Mutational analysis of a helical minibinder against a DUF1330 protein

The target is a DUF1330 domain-containing protein, of which the sequence studied may represent a single domain. The site has a helical side, with small nonpolar residues among charged ones, and an adjoining stretch of strands and loops that exposes backbone groups and further charges.

Target sequence: MPKGYWVSVYRTISDPEKLAAYNKLARQAVQPWGGRTLVRGGRVVAHDAGIAERTVLVEFDSFEQAVAARESAAYQEALVALSDGVERDFRIVEGID

Starting binder, 91 residues: LKELQDKNEYLLEYLFVVGSMIGNAAYRIEQNKERAAELESSGGDASATKRRIAADKALIRKLKKEYPKIQAVAAVVDKKLRAAEKAAGLQ

Folding the sequences together gives this model.
Amino acid sequence: MPKGYWVSVYRTISDPEKLAAYNKLARQAVQPWGGRTLVRGGRVVAHDAGIAERTVLVEFDSFEQAVAARESAAYQEALVALSDGVERDFRIVEGID
Amino acid sequence: LKELQDKNEYLLEYLFVVGSMIGNAAYRIEQNKERAAELESSGGDASATKRRIAADKALIRKLKKEYPKIQAVAAVVDKKLRAAEKAAGLQ
Repeated sequence: MPKGYWVSVYRTISDPEKLAAYNKLARQAVQPWGGRTLVRGGRVVAHDAGIAERTVLVEFDSFEQAVAARESAAYQEALVALSDGVERDFRIVEGID
Repeated sequence: LKELQDKNEYLLEYLFVVGSMIGNAAYRIEQNKERAAELESSGGDASATKRRIAADKALIRKLKKEYPKIQAVAAVVDKKLRAAEKAAGLQ
């Protein structure tokens, strides 16, 4: 069964306090859905339109689980904490297999 | 006790976020210095690239002022958390 992925690439972090609050809540929110964080703000080399800024990758057992985690009440609470603190491109994408 | 645990985790995450922002900005500065030099050597306009460098330098200065302030608050919260854990019989 193909995995599901959260791919979050940041453009601007205008409020690192809000991001820190969101990060704690978001890590808790993905656990019941089997989310496994593979990348959390590690070093970035950027090319083309890429921006050398925070990138997060979370793996789920399926695309459907990744979507469900995003829609969960716990994750919606995390989004409230994040508010307008960042600008990012957030994608949920199905892997191969 | 839970309030202190939550605040401690938040402050550690805040330090992590700020440290990561400093590192990313420093990397962008180095990359953009190379881009600006290339543009100037080829007759191109490096002004936008130089503005990005200046903005990242200003960001690093701001974050380096904030980091020790966050560390100081984190130290106070850690001490309170350890005392609360001892009082509650947790180890």

All structures and effects on binding described here come from computation, not experiment. The binder's first helix lies across the site, its early turns against target residues P16 to R27 and its later turns along R40 to A46 and A52 to R54. Mutations always refer to the binder, and each variant is made from, and compared with, the best design so far.

The first variant is D6A/E9V/Y10W/M21Y. Binder D6 and E9 form salt bridges with target K24, Y10 rests on target E17, A20 and A21, and M21 covers target I13 and P16. The variant is a far poorer predicted binder. It has no reliable docked arrangement, so lost charge pairing cannot be distinguished from crowding by the larger rings.

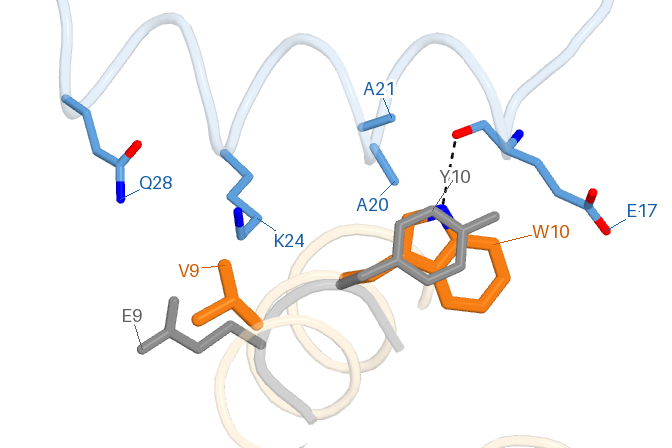
Y10W and E9V near target E17, A20, A21 and K24, with old side chains gray, new ones orange and target residues blue. Here and below, any dashes link polar atoms that lie close in one sampled model; the text follows the consensus of the predictions, so the two can differ.

E13Q/Y14F/N24Q/Y27F alters polar groups along the helix. Binder E13 pairs with target R27 and R40, Y14 and N24 hydrogen-bond to target E17 and E53 respectively, and Y27 lies on target V44 and V45. This variant ranks lower. Both phenylalanines still contact the target, and binder Q24 reaches its backbone, but Q13 offers a hydrogen bond to R40 in place of the salt bridges. The missing charge is a plausible cause, though not an isolated one.

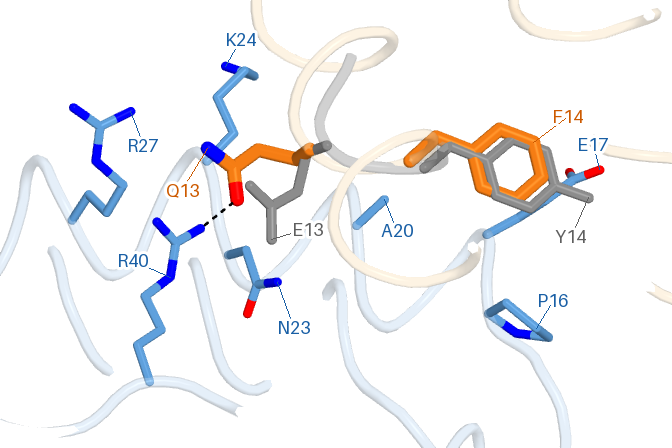
E13Q and Y14F with target P16, E17, A20, R27 and R40.

Y10P replaces the ring lying over target E17, A20 and A21. The result is predicted to bind worse. Proline makes no lasting contact, and binder D6 and Y14 lose their links to target K24 and E17. Since proline cannot donate a backbone hydrogen bond, helix distortion may compound the loss of the ring.

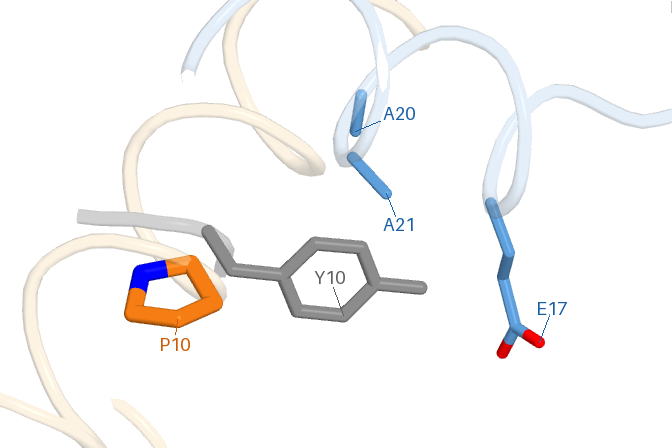
Y10P beside target E17, A20 and A21.

D6E lengthens an acid paired with target K24. Predicted binding is essentially unchanged. The glutamate touches the lysine without forming the salt bridge, which suggests that this peripheral pair contributes little.

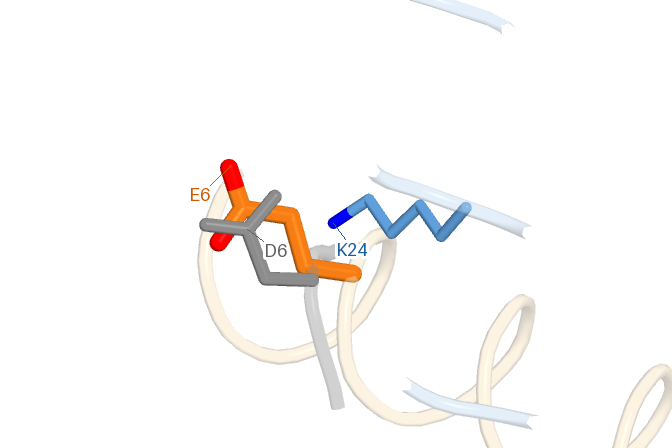
D6E beside target K24.

Y14G removes a side chain that covers target P16 and E17 and hydrogen-bonds to the latter. By the model, the variant is less likely to bind. Glycine only grazes target A20, and farther along, binder N24 loses target E53. Lost packing and glycine's low helix propensity probably both matter.

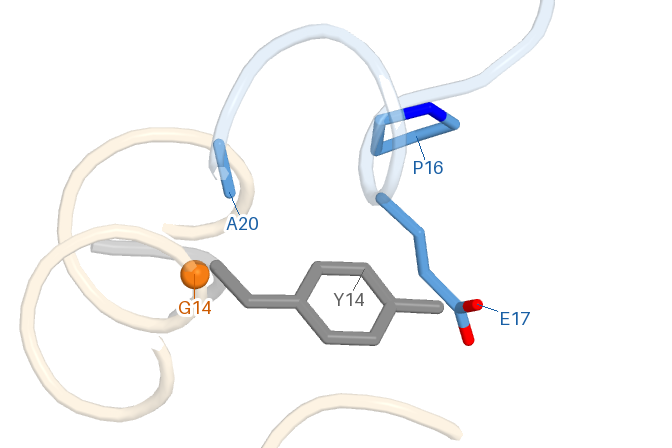
Y14G with target P16, E17 and A20.

E13R/Y14R/F16L/Q31R changes the acid between target R27 and R40, the tyrosine over target P16, a phenylalanine against target R40, and a glutamine bonded to the backbone of target A46. It ranks far lower, and the model cannot place it with confidence. Repulsion between binder R13 and the target arginines is a reasonable suspect among the four changes.

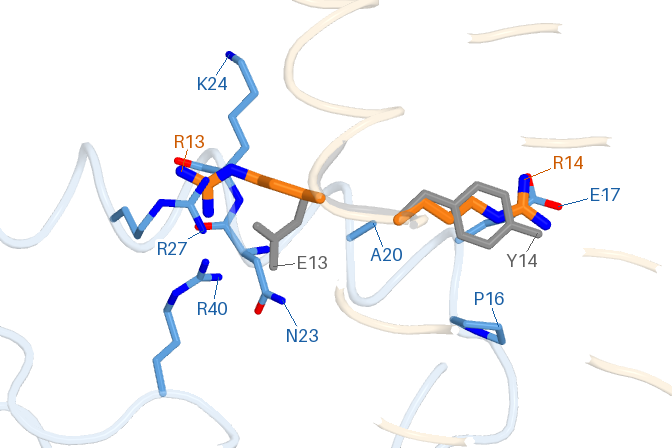
E13R and Y14R, overlaid on the earlier design's pose, near target P16, E17, R27 and R40.

N24H changes an asparagine whose only partner is target E53. This variant is a better predicted binder and becomes the best design so far. Histidine keeps a hydrogen bond to E53, adds others to the backbone of target G42 and R54, and nestles against G41, E53 and R54. A flat ring able to donate and accept hydrogen bonds appears well suited to this junction of loop and strand.

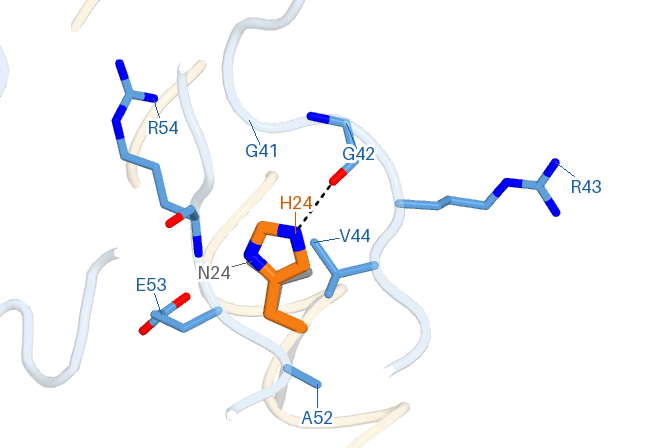
N24H among target G41, G42, E53 and R54.

With the histidine carried forward, V73E changes a position on the binder's second helix that has no stable contact with the target. The ranking holds level. The glutamate also stays out of the interface, which probably explains the indifference.

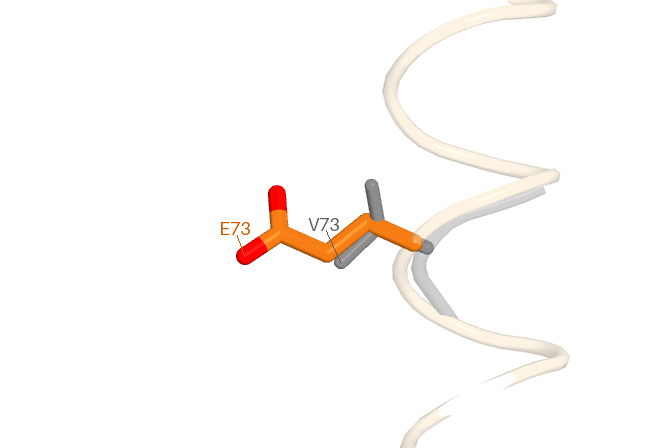
V73E, with no target residue near enough to be drawn.

S20Q extends a serine that now only brushes target G41. The variant is about as likely to bind, by the model, and is not retained. Glutamine hydrogen-bonds to target R54 and to the backbone of R40 and G41, so additional contacts need not improve the prediction.

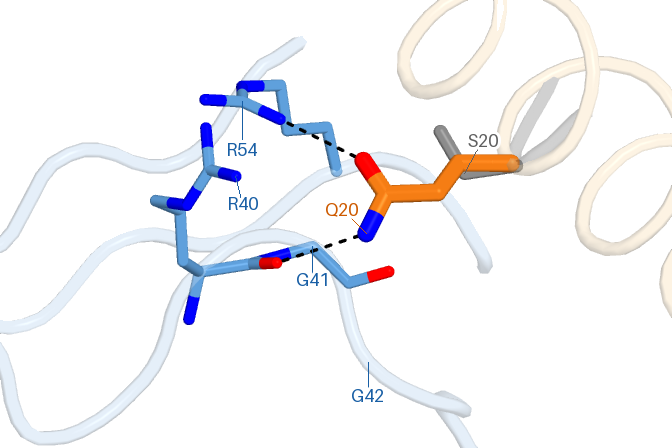
S20Q with target R40, G41 and R54.

S20G/Y27L/R28L/Q31N changes that serine and the far end of the interface. There, binder Y27 now rests on target V45 and A52, R28 bonds to the target A52 backbone and pairs with E53, and Q31 reaches target A46. The combination is predicted to bind far worse. The replacements make slight contact or none, and binder H24 loses its backbone bonds to target G42 and R54. Despite a new salt bridge from binder R52 to target E53, the shorter side chains seem unable to hold the loops.

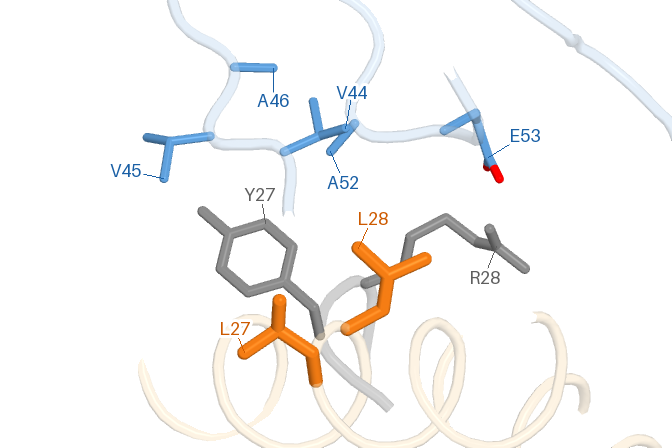
R28L and Y27L near target V44, V45, A52 and E53.

D6N neutralizes the aspartate paired with target K24. It ranks about the same. Asparagine scarcely meets the lysine, and binder Q31 loses its bond to target A46, suggesting that neither link is essential.

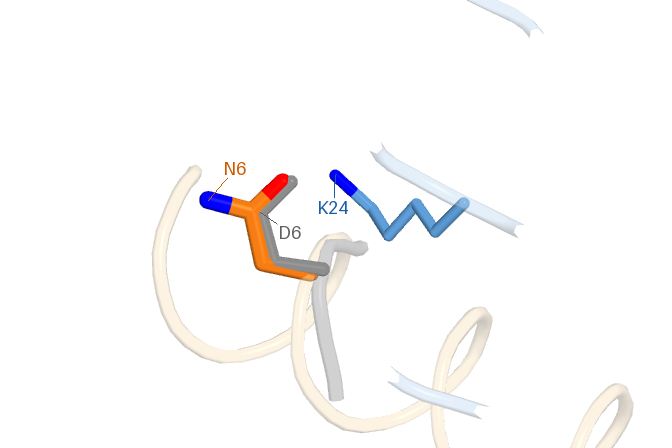
D6N beside target K24.

In E9M/Y14L/F16E/K69L, the outgoing residues are the other acid paired with target K24, the tyrosine on target P16 and E17, the phenylalanine on target R40, and a second-helix lysine outside the interface. The variant ranks higher, and all four mutations join N24H in the best design so far. Binder M9 still lies against target K24, L14 covers target P16, E17 and A20, and L69 remains clear of the target. Binder E16 forms salt bridges with target R40 and R54, and S20 gains a hydrogen bond to R54. Matching this basic patch with an acid is an attractive explanation, but no single mutation can be credited.

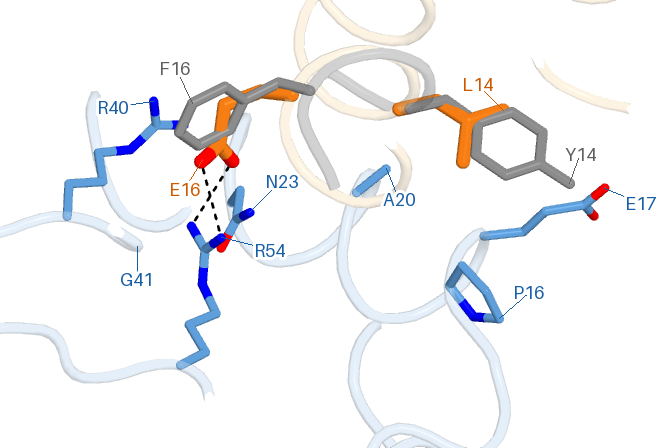
Y14L and F16E with target P16, E17, A20, R40 and R54.

E13A/E16D/S20E/Q31F alters both glutamates facing the target arginines, the serine bonded to target R54 and the glutamine at target A46. It is a much poorer predicted binder. Binder A13 retains only target A20, D16 makes no persistent contact, and F31 hardly reaches A46. Although binder E20 pairs with target R54, this apparently cannot replace the lost bridges. Aspartate may simply be too short at position 16.

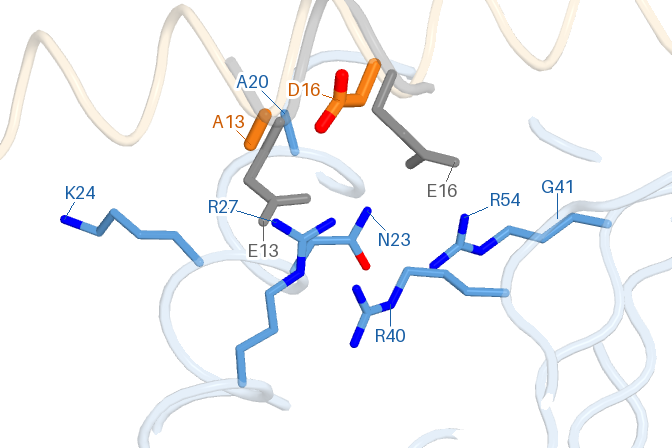
E13A and E16D near target A20, R27, R40 and R54.

Y10Q/H24N/A58K/A75K replaces the tyrosine on the target helix, the histidine between target G41 and R54, and two second-helix alanines away from the site. The model finds it less likely to bind. Binder Q10 hydrogen-bonds to the backbone of target E17 and A21, the lysines make no stable contact, and N24 only skims its surroundings. Reverting the histidine probably contributes, given the earlier effect of N24H alone.

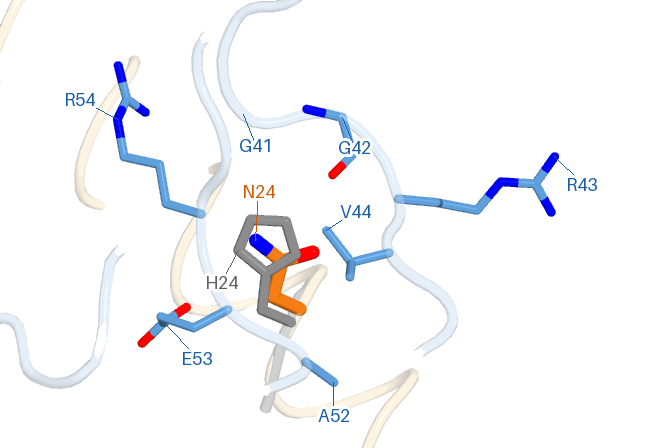
H24N among target G41, G42, E53 and R54.

M21V/H24S/Y27M/R28H changes the methionine on target I13 and P16, the same histidine, and the tyrosine and arginine that meet target A52. This set is predicted to bind far worse. Binder V21 touches only target I13, and M27 just reaches target A52. Binder S24 and H28 both hydrogen-bond to target E53, but the backbone bonds and salt bridge at these positions disappear, suggesting a broadly loosened fit.

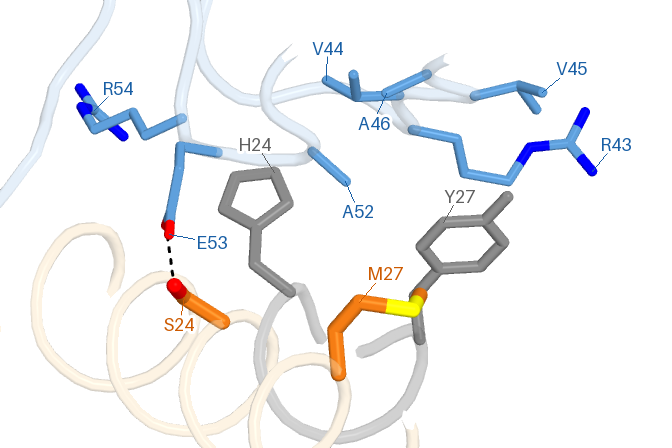
H24S and Y27M near target V45, A52, E53 and R54.

M21E puts an acid in place of the methionine covering target I13 and P16. The variant ranks lower. Glutamate keeps contact with I13 but loses P16 and sits close to target E53, so charge repulsion probably adds to the poorer nonpolar packing.

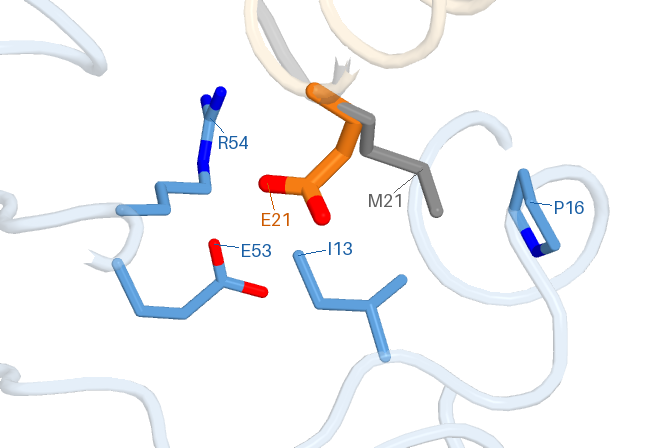
M21E with target I13, P16, E53 and R54.

The best design overall is E9M/Y14L/F16E/N24H/K69L, a far better predicted binder than the starting design, with a confidently modelled interface.

Final sequence: LKELQDKNMYLLELLEVVGSMIGHAAYRIEQNKERAAELESSGGDASATKRRIAADKALIRKLKKEYPLIQAVAAVVDKKLRAAEKAAGLQ

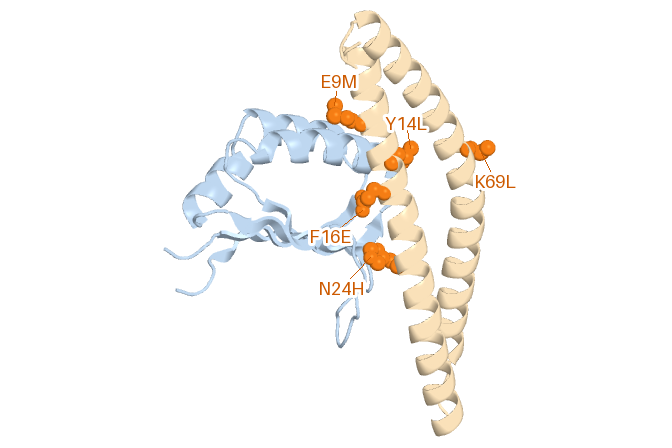
The final complex, with the target pale blue, the binder pale orange and side chains that differ from the start as orange spheres.

Against this target, the predictions favor a continuous helix with substantial side chains over the nonpolar patch formed by target I13, P16, L19, A20 and A21, supplied here by binder Y10, L14, V17 and M21. They favor glutamates at binder positions 13 and 16, facing target R27, R40 and R54, although this evidence comes from combined mutations. The clearest individual gain is histidine at binder position 24, which bonds to the target backbone and E53. Beyond it, binder Y27 and R28 appear to need their length to hold target V45, A52 and E53. Binder positions 6, 20 and 73 tolerate the single substitutions tried, and salt bridges to target K24 seem dispensable. The predictions disfavor proline at binder position 10, glycine at 14 and an acid at 21, as well as combinations that strip acids from the arginine patch or shorten the side chains reaching the loops.